The target was bacterial phosphopantetheine adenylyltransferase.

Target sequence: MGNAVIYPGSFDPPTEGHMNVIERASKVFDRVIVAVAINSTKQSVFTPDERVSLLKKIFKDNASIEVDKFEDRLLVDYAKSKKVNVIIRGLRTVSDYEFENQMSLANRKLAPNIEILFMMAESRYSHFSSSLIKEIARLGGPVEGMLDPSIAKKLKEKLLK

Starting nanobody, numbered sequentially like the target: QVQLQESGGGSVQAGGSLRLSCVASGSISSVAFMDWYRQAPGKQRELVAGITRNGRTYYGDFVKGRFTISRDNAKNTVYLQMDSLKPEDTAVYYCAANDDIDIDGREFYWGHGTQVTVSS

The predicted pose of the binder on its target:
Amino acid sequence: MGNAVIYPGSFDPPTEGHMNVIERASKVFDRVIVAVAINSTKQSVFTPDERVSLLKKIFKDNASIEVDKFEDRLLVDYAKSKKVNVIIRGLRTVSDYEFENQMSLANRKLAPNIEILFMMAESRYSHFSSSLIKEIARLGGPVEGMLDPSIAKKLKEKLLK
Amino acid sequence: QVQLQESGGGSVQAGGSLRLSCVASGSISSVAFMDWYRQAPGKQRELVAGITRNGRTYYGDFVKGRFTISRDNAKNTVYLQMDSLKPEDTAVYYCAANDDIDIDGREFYWGHGTQVTVSS
């Protein structure tokens, strides 16, 4: 009942890989906070409110999943503000692990009471980043299976403008 | 792509001081953590100090108040002031940077390293 986790990401756009992690996390934790991280210094294809809306629509029928956003804050500070001591991250590759290992050294110093757990990506999603998917779509390539159909449609519309 | 260039290394007697600098260039607007790591021959790389975009600092346990990290955002430079140096501080010191909030990108950037040698 108090067993909550934060799953942070940019979600620009949300991908089938993201959806897979969220669904699997919802089977382990009573409450999953899907947290859209906003970096005001970076351009995005989808606005923060669009990203939150897309995720809310996809998960509207799952009461265990809530969608939130946070802007220009350290992830561990956001977690403290939500009174959640567990963060989950997906791992796709060895380089993901190397990044997350280095980040954990800093995060343990900044917030020793917050635990970071990892969920291994299913192999069918291990090669799909939001950046790669955007590049494929920009070139007119197929993104079926990588994105929810409604998100794929919106992505193509935004990139063709 | 972020490029990092360390400087300020050298040789010093035990008890002395050095100031390391790390200049960041390239796509630095998203960099949230800038850290110093060190690695002695045959040892694992270990965290020395770091600083977040909003100025919060953190240190490895062995530092015990001897080192101070700071930064100059106008120059995109992070400094490590190293005081009360011991022979055990002899290592190659590496600057590192990462993109804090765009966790989909997962890039950690490293400099070449600068040698610090502390003689007794």

All structures and outcomes described here were computed by a predictive model, and none was tested experimentally.

The first design, F33Y/R56F, changed the binder's Phe33, which rested against target Leu74, Met103, Ala106 and Leu110, and Arg56, which touched Leu110 and formed a salt bridge with Asp77. Predicted affinity fell sharply. Tyr33 hydrogen-bonded to target Asn107 but left Leu74 and Ala106, while Phe56 kept only Leu110. Poorer hydrophobic packing or the missing salt bridge could have been responsible.

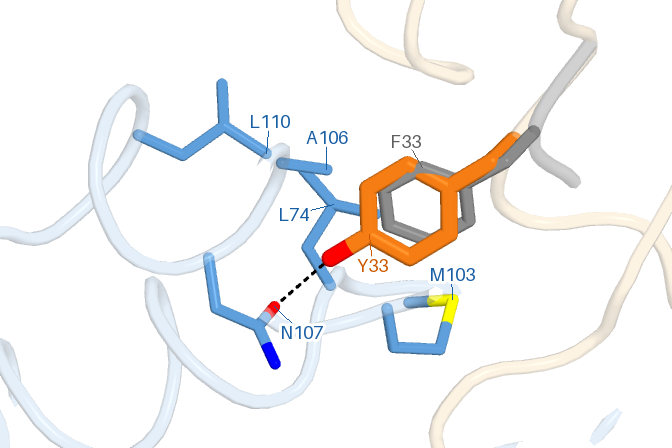
F33Y beside target Leu74, Met103, Ala106, Asn107 and Leu110, with the old side chain gray, the new one orange and target residues blue. Only one of the repeated predictions is pictured each time, with dashes for its possible hydrogen bonds; the text follows the consensus of the predictions, so the two can differ.

T52Q/R56S/D104N/R106D also began from the starting nanobody. Besides Arg56, it replaced Thr52, which lay against target Leu74 and Leu110; Asp104, which grazed the surface near His18; and Arg106, which paired with Asp96 and Glu100. By the model, this design was far less likely to bind. No reliable pose emerged, so any explanation is tentative, but an aspartate facing those acidic residues may have been repelled.

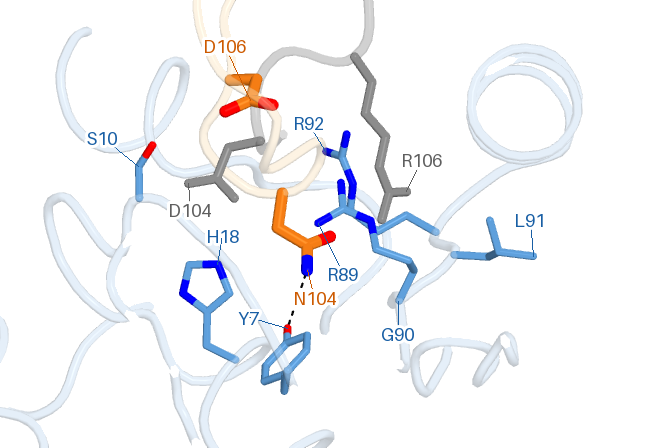
D104N/R106D near target Ser10, His18, Arg89 and Arg92.

I101V/I103L altered CDR3, where Ile101 contacted target Ala37 and Ile103 contacted Gly9 and Arg89. Predicted affinity was essentially unchanged, and the starting nanobody remained the current lead. Val101 only brushed Arg89, and Leu103 made a backbone hydrogen bond to Ser10, which perhaps offset the lost packing.

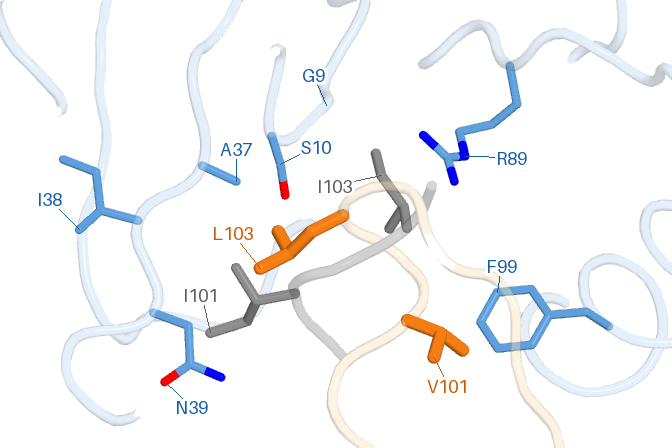
I101V/I103L near target Gly9, Ser10, Ala37 and Arg89.

R53K/I103Y changed Ile103 again, along with CDR2 Arg53, which scarcely reached target Asn39 and Asp72. The predicted effect was neutral, and neither mutation was kept. Lys53 stayed peripheral, while Tyr103 lay against target Pro8, Leu75 and Arg89 and hydrogen-bonded to Asn107 and, through its backbone, Arg89. The pocket apparently had room for a ring, though the contacts did not explain the lack of gain.

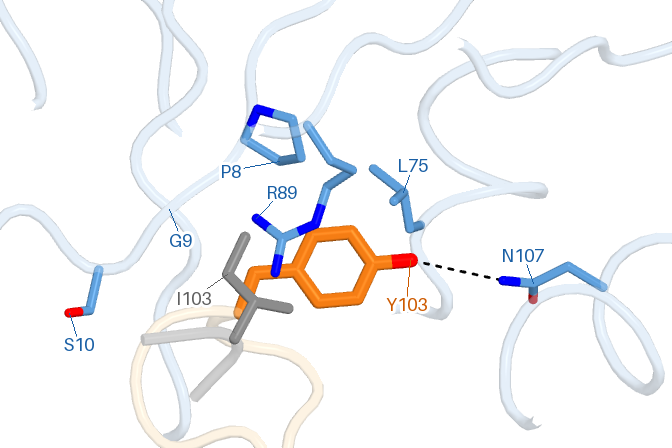
I103Y among target Pro8, Leu75, Arg89 and Asn107.

In N54P/Y58H/Y59D/F108Y, the replaced Asn54 and Tyr59 had little contact with the target, whereas Tyr58 covered its Ala106, Lys109 and Leu110, and Phe108 met Phe99 and Gln102. The combination was predicted to destabilize the complex strongly. Pro54 reached Leu74, Asp59 bonded through its backbone to Lys109, and Tyr108 traded Gln102 for a hydrogen bond to target Glu100. His58 retained only Ala106, and binder Asp102 lost its salt bridge to Lys42, losses that plausibly outweighed the gains.

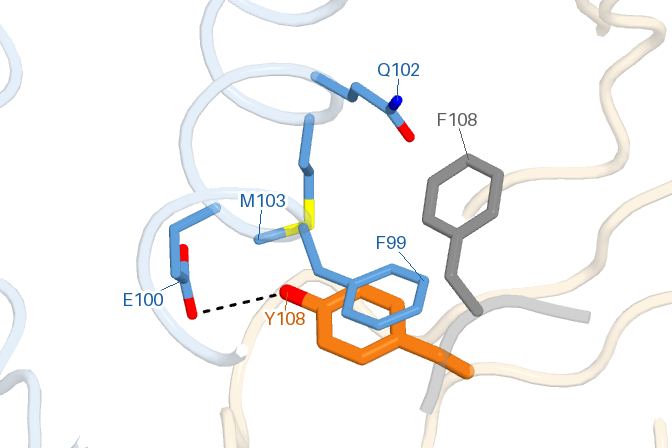
F108Y beside target Phe99, Glu100 and Gln102.

D100E/I101L replaced binder Asp100, which barely met target Asn39, and Ile101, the contact with Ala37. Predicted affinity rose, and this design became the current lead. The binder's Glu100 hydrogen-bonded to the backbone of target Leu75 and lay against Met103, while Leu101 moved to Asp72. Glutamate's extra methylene probably supplied useful reach, although the two mutations were not tested separately.

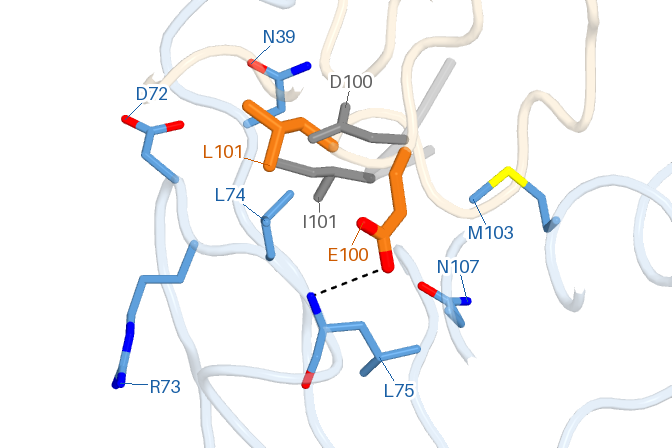
D100E/I101L near target Asp72, Leu75 and Met103.

R56S/R106Y removed the binder arginines that paired with target Asp77 and with Asp96 and Glu100, respectively. The predicted effect was strongly negative. Ser56 hardly reached Leu110, and Tyr106 stayed against Asp96, Phe99 and Glu100, hydrogen-bonding to the last. Giving up salt bridges at both sites was a likely cost, but the share of each was unresolved.

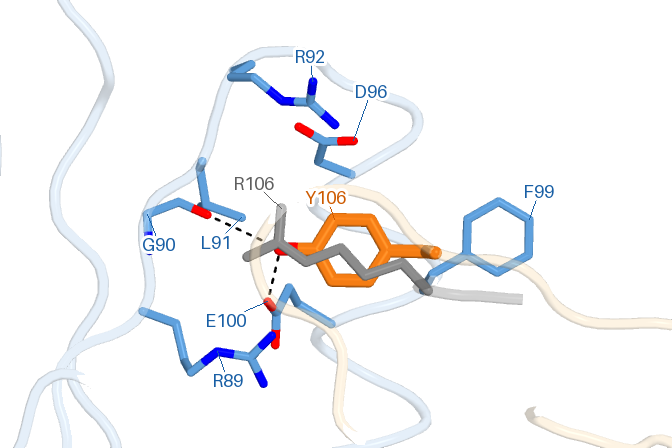
R106Y beside target Asp96, Phe99 and Glu100.

F33I/Y58D replaced the binder rings that together covered target Leu74, Met103, Ala106, Lys109 and Leu110. Predicted affinity was much lower than for the current lead. Ile33 touched only target Arg108, Asp58 touched only Lys109, and binder Glu100 lost its bond to Leu75. Smaller side chains, one of them charged, seemed poorly suited to this largely hydrophobic surface.

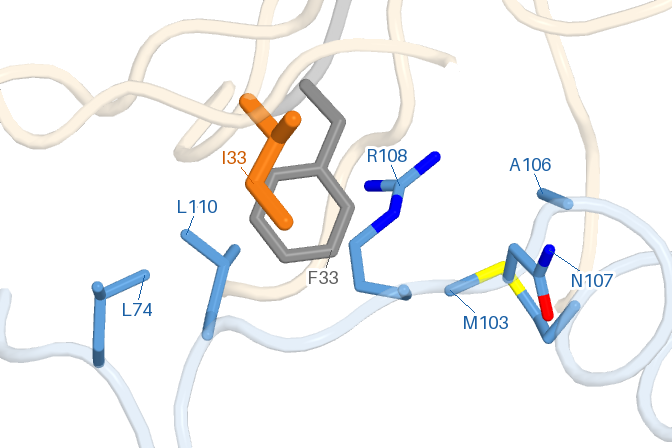
F33I near target Leu74, Met103, Arg108 and Leu110.

R56I/L101I/I103V/R106Q changed the same two arginines, together with Leu101, which touched target Asp72, and Ile103, which sat among Pro8, Gly9, Ser10, Ala37 and Arg89. The model made binding far less likely. The pose shifted: Ile101 settled against Gly9, Ala37, Phe70 and Leu75, Val103 had only a backbone bond to Arg92, and Gln106 found no stable partner. Ile56 lacked the Asp77 salt bridge. Valine may have been too short to anchor the loop, but no single cause could be isolated.

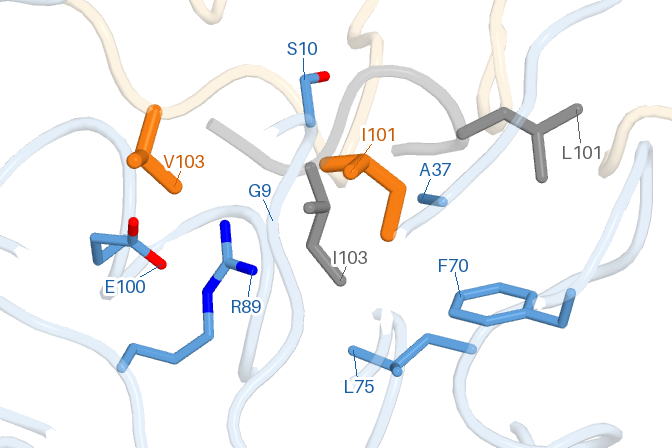
L101I/I103V near target Gly9, Ala37, Phe70 and Leu75, with the old binder superimposed on the new pose.

I103L/F108V was also built on the D100E/I101L design, changing Ile103 in its pocket and Phe108, which rested on target Phe99, Gln102 and Met103. It was predicted to stabilize the complex and became the current lead. Leu103 kept Pro8, Gly9 and Arg89, Val108 fitted against Glu98, Phe99 and Gln102, and binder Asp99 gained a hydrogen bond to Asn39. Since I103L had earlier been part of a neutral design, the benefit may have come from the smaller Val108 or from the altered loop around Leu103.

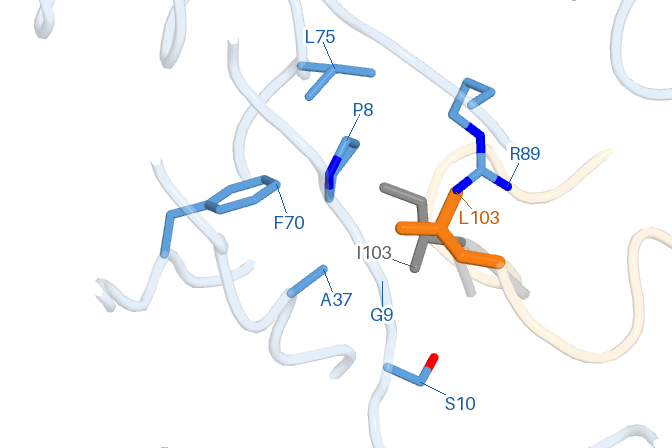
I103L beside target Pro8, Gly9 and Arg89.

A32Q/R53K/A96S/R106Q changed Ala32, Arg53 and Ala96, which made little or no contact, and Arg106, whose salt bridges to target Asp96 and Glu100 held it near the like charges of Arg89 and Arg92. Predicted affinity was higher, making this design the current lead. Gln32 and Lys53 remained marginal, but Ser96 hydrogen-bonded to target Gln102, and Gln106 to Arg92 and Glu100. A neutral amide may have suited this mixed-charge site, although it had also appeared in a design that fared badly with a shifted pose.

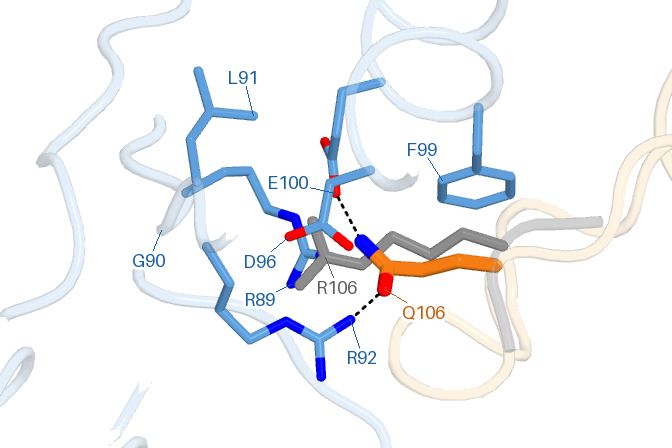
R106Q among target Arg89, Arg92, Asp96 and Glu100.

Y58F/E100Y removed the hydroxyl from binder Tyr58, over target Ala106, Lys109 and Leu110, and replaced binder Glu100, which hydrogen-bonded to Asn107 and the Leu75 backbone. A large fall in affinity was predicted. Phe58 preserved the tyrosine's contacts, whereas Tyr100 lay against Phe99 and Met103 without those hydrogen bonds. Position 100 was therefore the likelier cause.

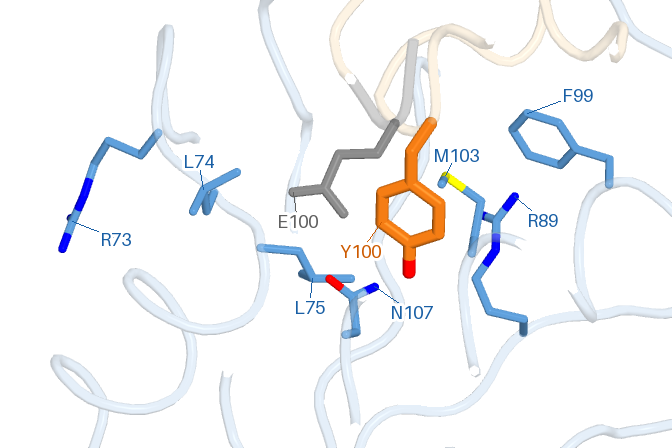
E100Y near target Leu75, Phe99, Met103 and Asn107.

L101I/L103I exchanged both CDR3 leucines for their isomer. Leu101 had contacted target Ile38, Asn39, Phe70 and Asp72, and Leu103 had spanned Pro8, Gly9, Arg89, Phe99 and Met103. The design was predicted to destabilize the complex markedly. Ile101 touched only Ala37 and Asn39, Ile103 only Gly9 and Arg89, and the loop's hydrogen bonds to Ser10 disappeared. Branching closer to the backbone probably fitted this loop conformation less well.

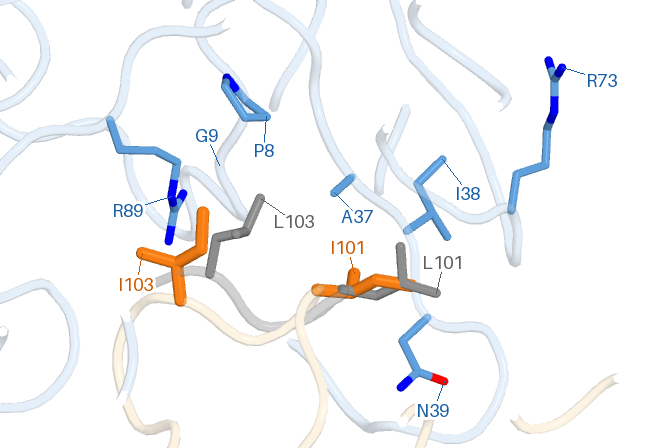
L101I/L103I near target Gly9, Ala37, Asn39 and Arg89.

S96A/L101I changed the same Leu101 together with Ser96, the binder residue hydrogen-bonded to target Gln102. Predicted affinity again dropped steeply. Ala96 made no lasting contact, and Ile101 gained Ala37 but lost Phe70, while binder Gln106 no longer bonded to target Glu100. Both reversions may have contributed, consistent with a preference for serine and leucine here.

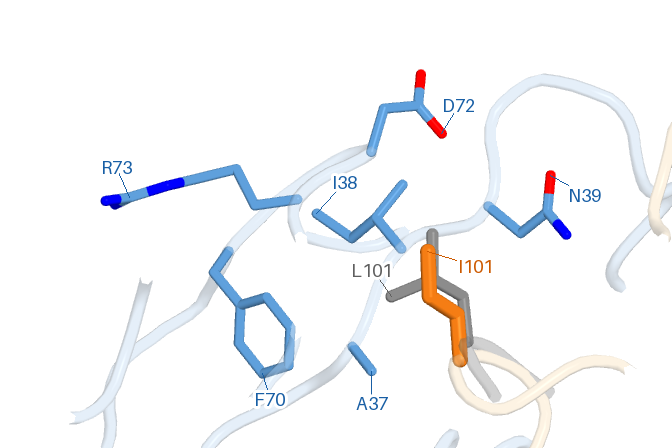
L101I beside target Ala37, Ile38, Phe70 and Asp72.

S30T/F33M/T52I/D104I replaced Ser30, which met target Asn39 and Lys42; Phe33 and Thr52, which shared Leu74 and Leu110; and Asp104, by then hydrogen-bonded to His18 and the backbone of Ser10 and Phe11. The predicted effect was large and negative. Thr30 only skimmed Thr41, Met33 kept just Met103, Ile52 just Leu74, and Ile104 rested on Arg92. Losing the aspartate's polar bonds and the ring's packing probably both mattered.

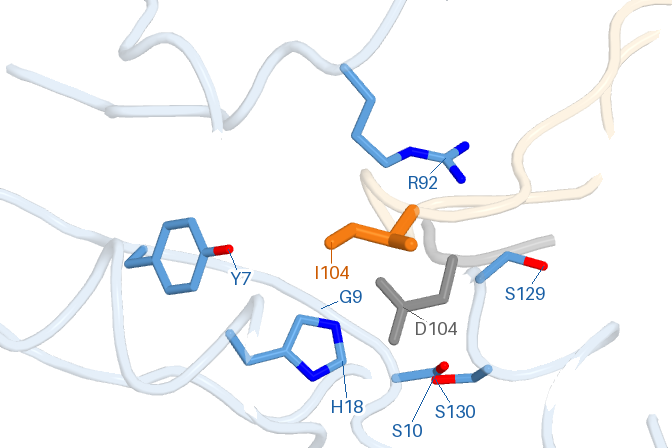
D104I near target Ser10, His18 and Arg92.

The best design overall carried A32Q/R53K/A96S/D100E/I101L/I103L/R106Q/F108V. Its interface was modelled with confidence, and its predicted affinity was far higher than that of the starting nanobody.

Final sequence: QVQLQESGGGSVQAGGSLRLSCVASGSISSVQFMDWYRQAPGKQRELVAGITKNGRTYYGDFVKGRFTISRDNAKNTVYLQMDSLKPEDTAVYYCSANDELDLDGQEVYWGHGTQVTVSS

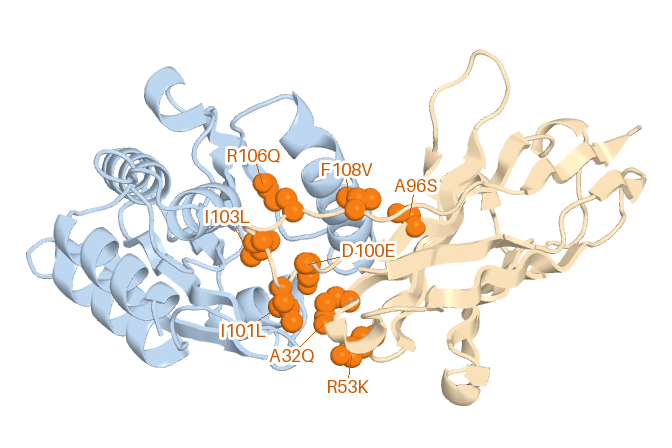
The whole final complex, with the target pale blue, the binder pale orange and side chains differing from the start as orange spheres.

Taken together, the predictions favored a binder that covered the target's hydrophobic surface around Leu74, Ala106 and Leu110 with aromatic Phe33 and Tyr58, supported by Thr52, with Arg56 reaching Asp77. In CDR3 they favored leucines at 101 and 103, against target Phe70 and the Pro8, Gly9 and Arg89 pocket, and a compact valine at 108. Polar groups did well where they had partners: binder Ser96 with target Gln102, Asp99 and Asp102 with Lys42, Glu100 with Asn107 and the Leu75 backbone, Asp104 with Ser10 and His18, and Gln106 between Arg92 and Glu100.

The changes to avoid, by the model, were replacing Phe33 or Arg56, shrinking the ring at 58, putting bulky or nonpolar side chains in place of Glu100 or Asp104, introducing an acid at 106, and returning to β-branched residues at 101 and 103. Because every design combined mutations, these preferences remained inferences about individual positions.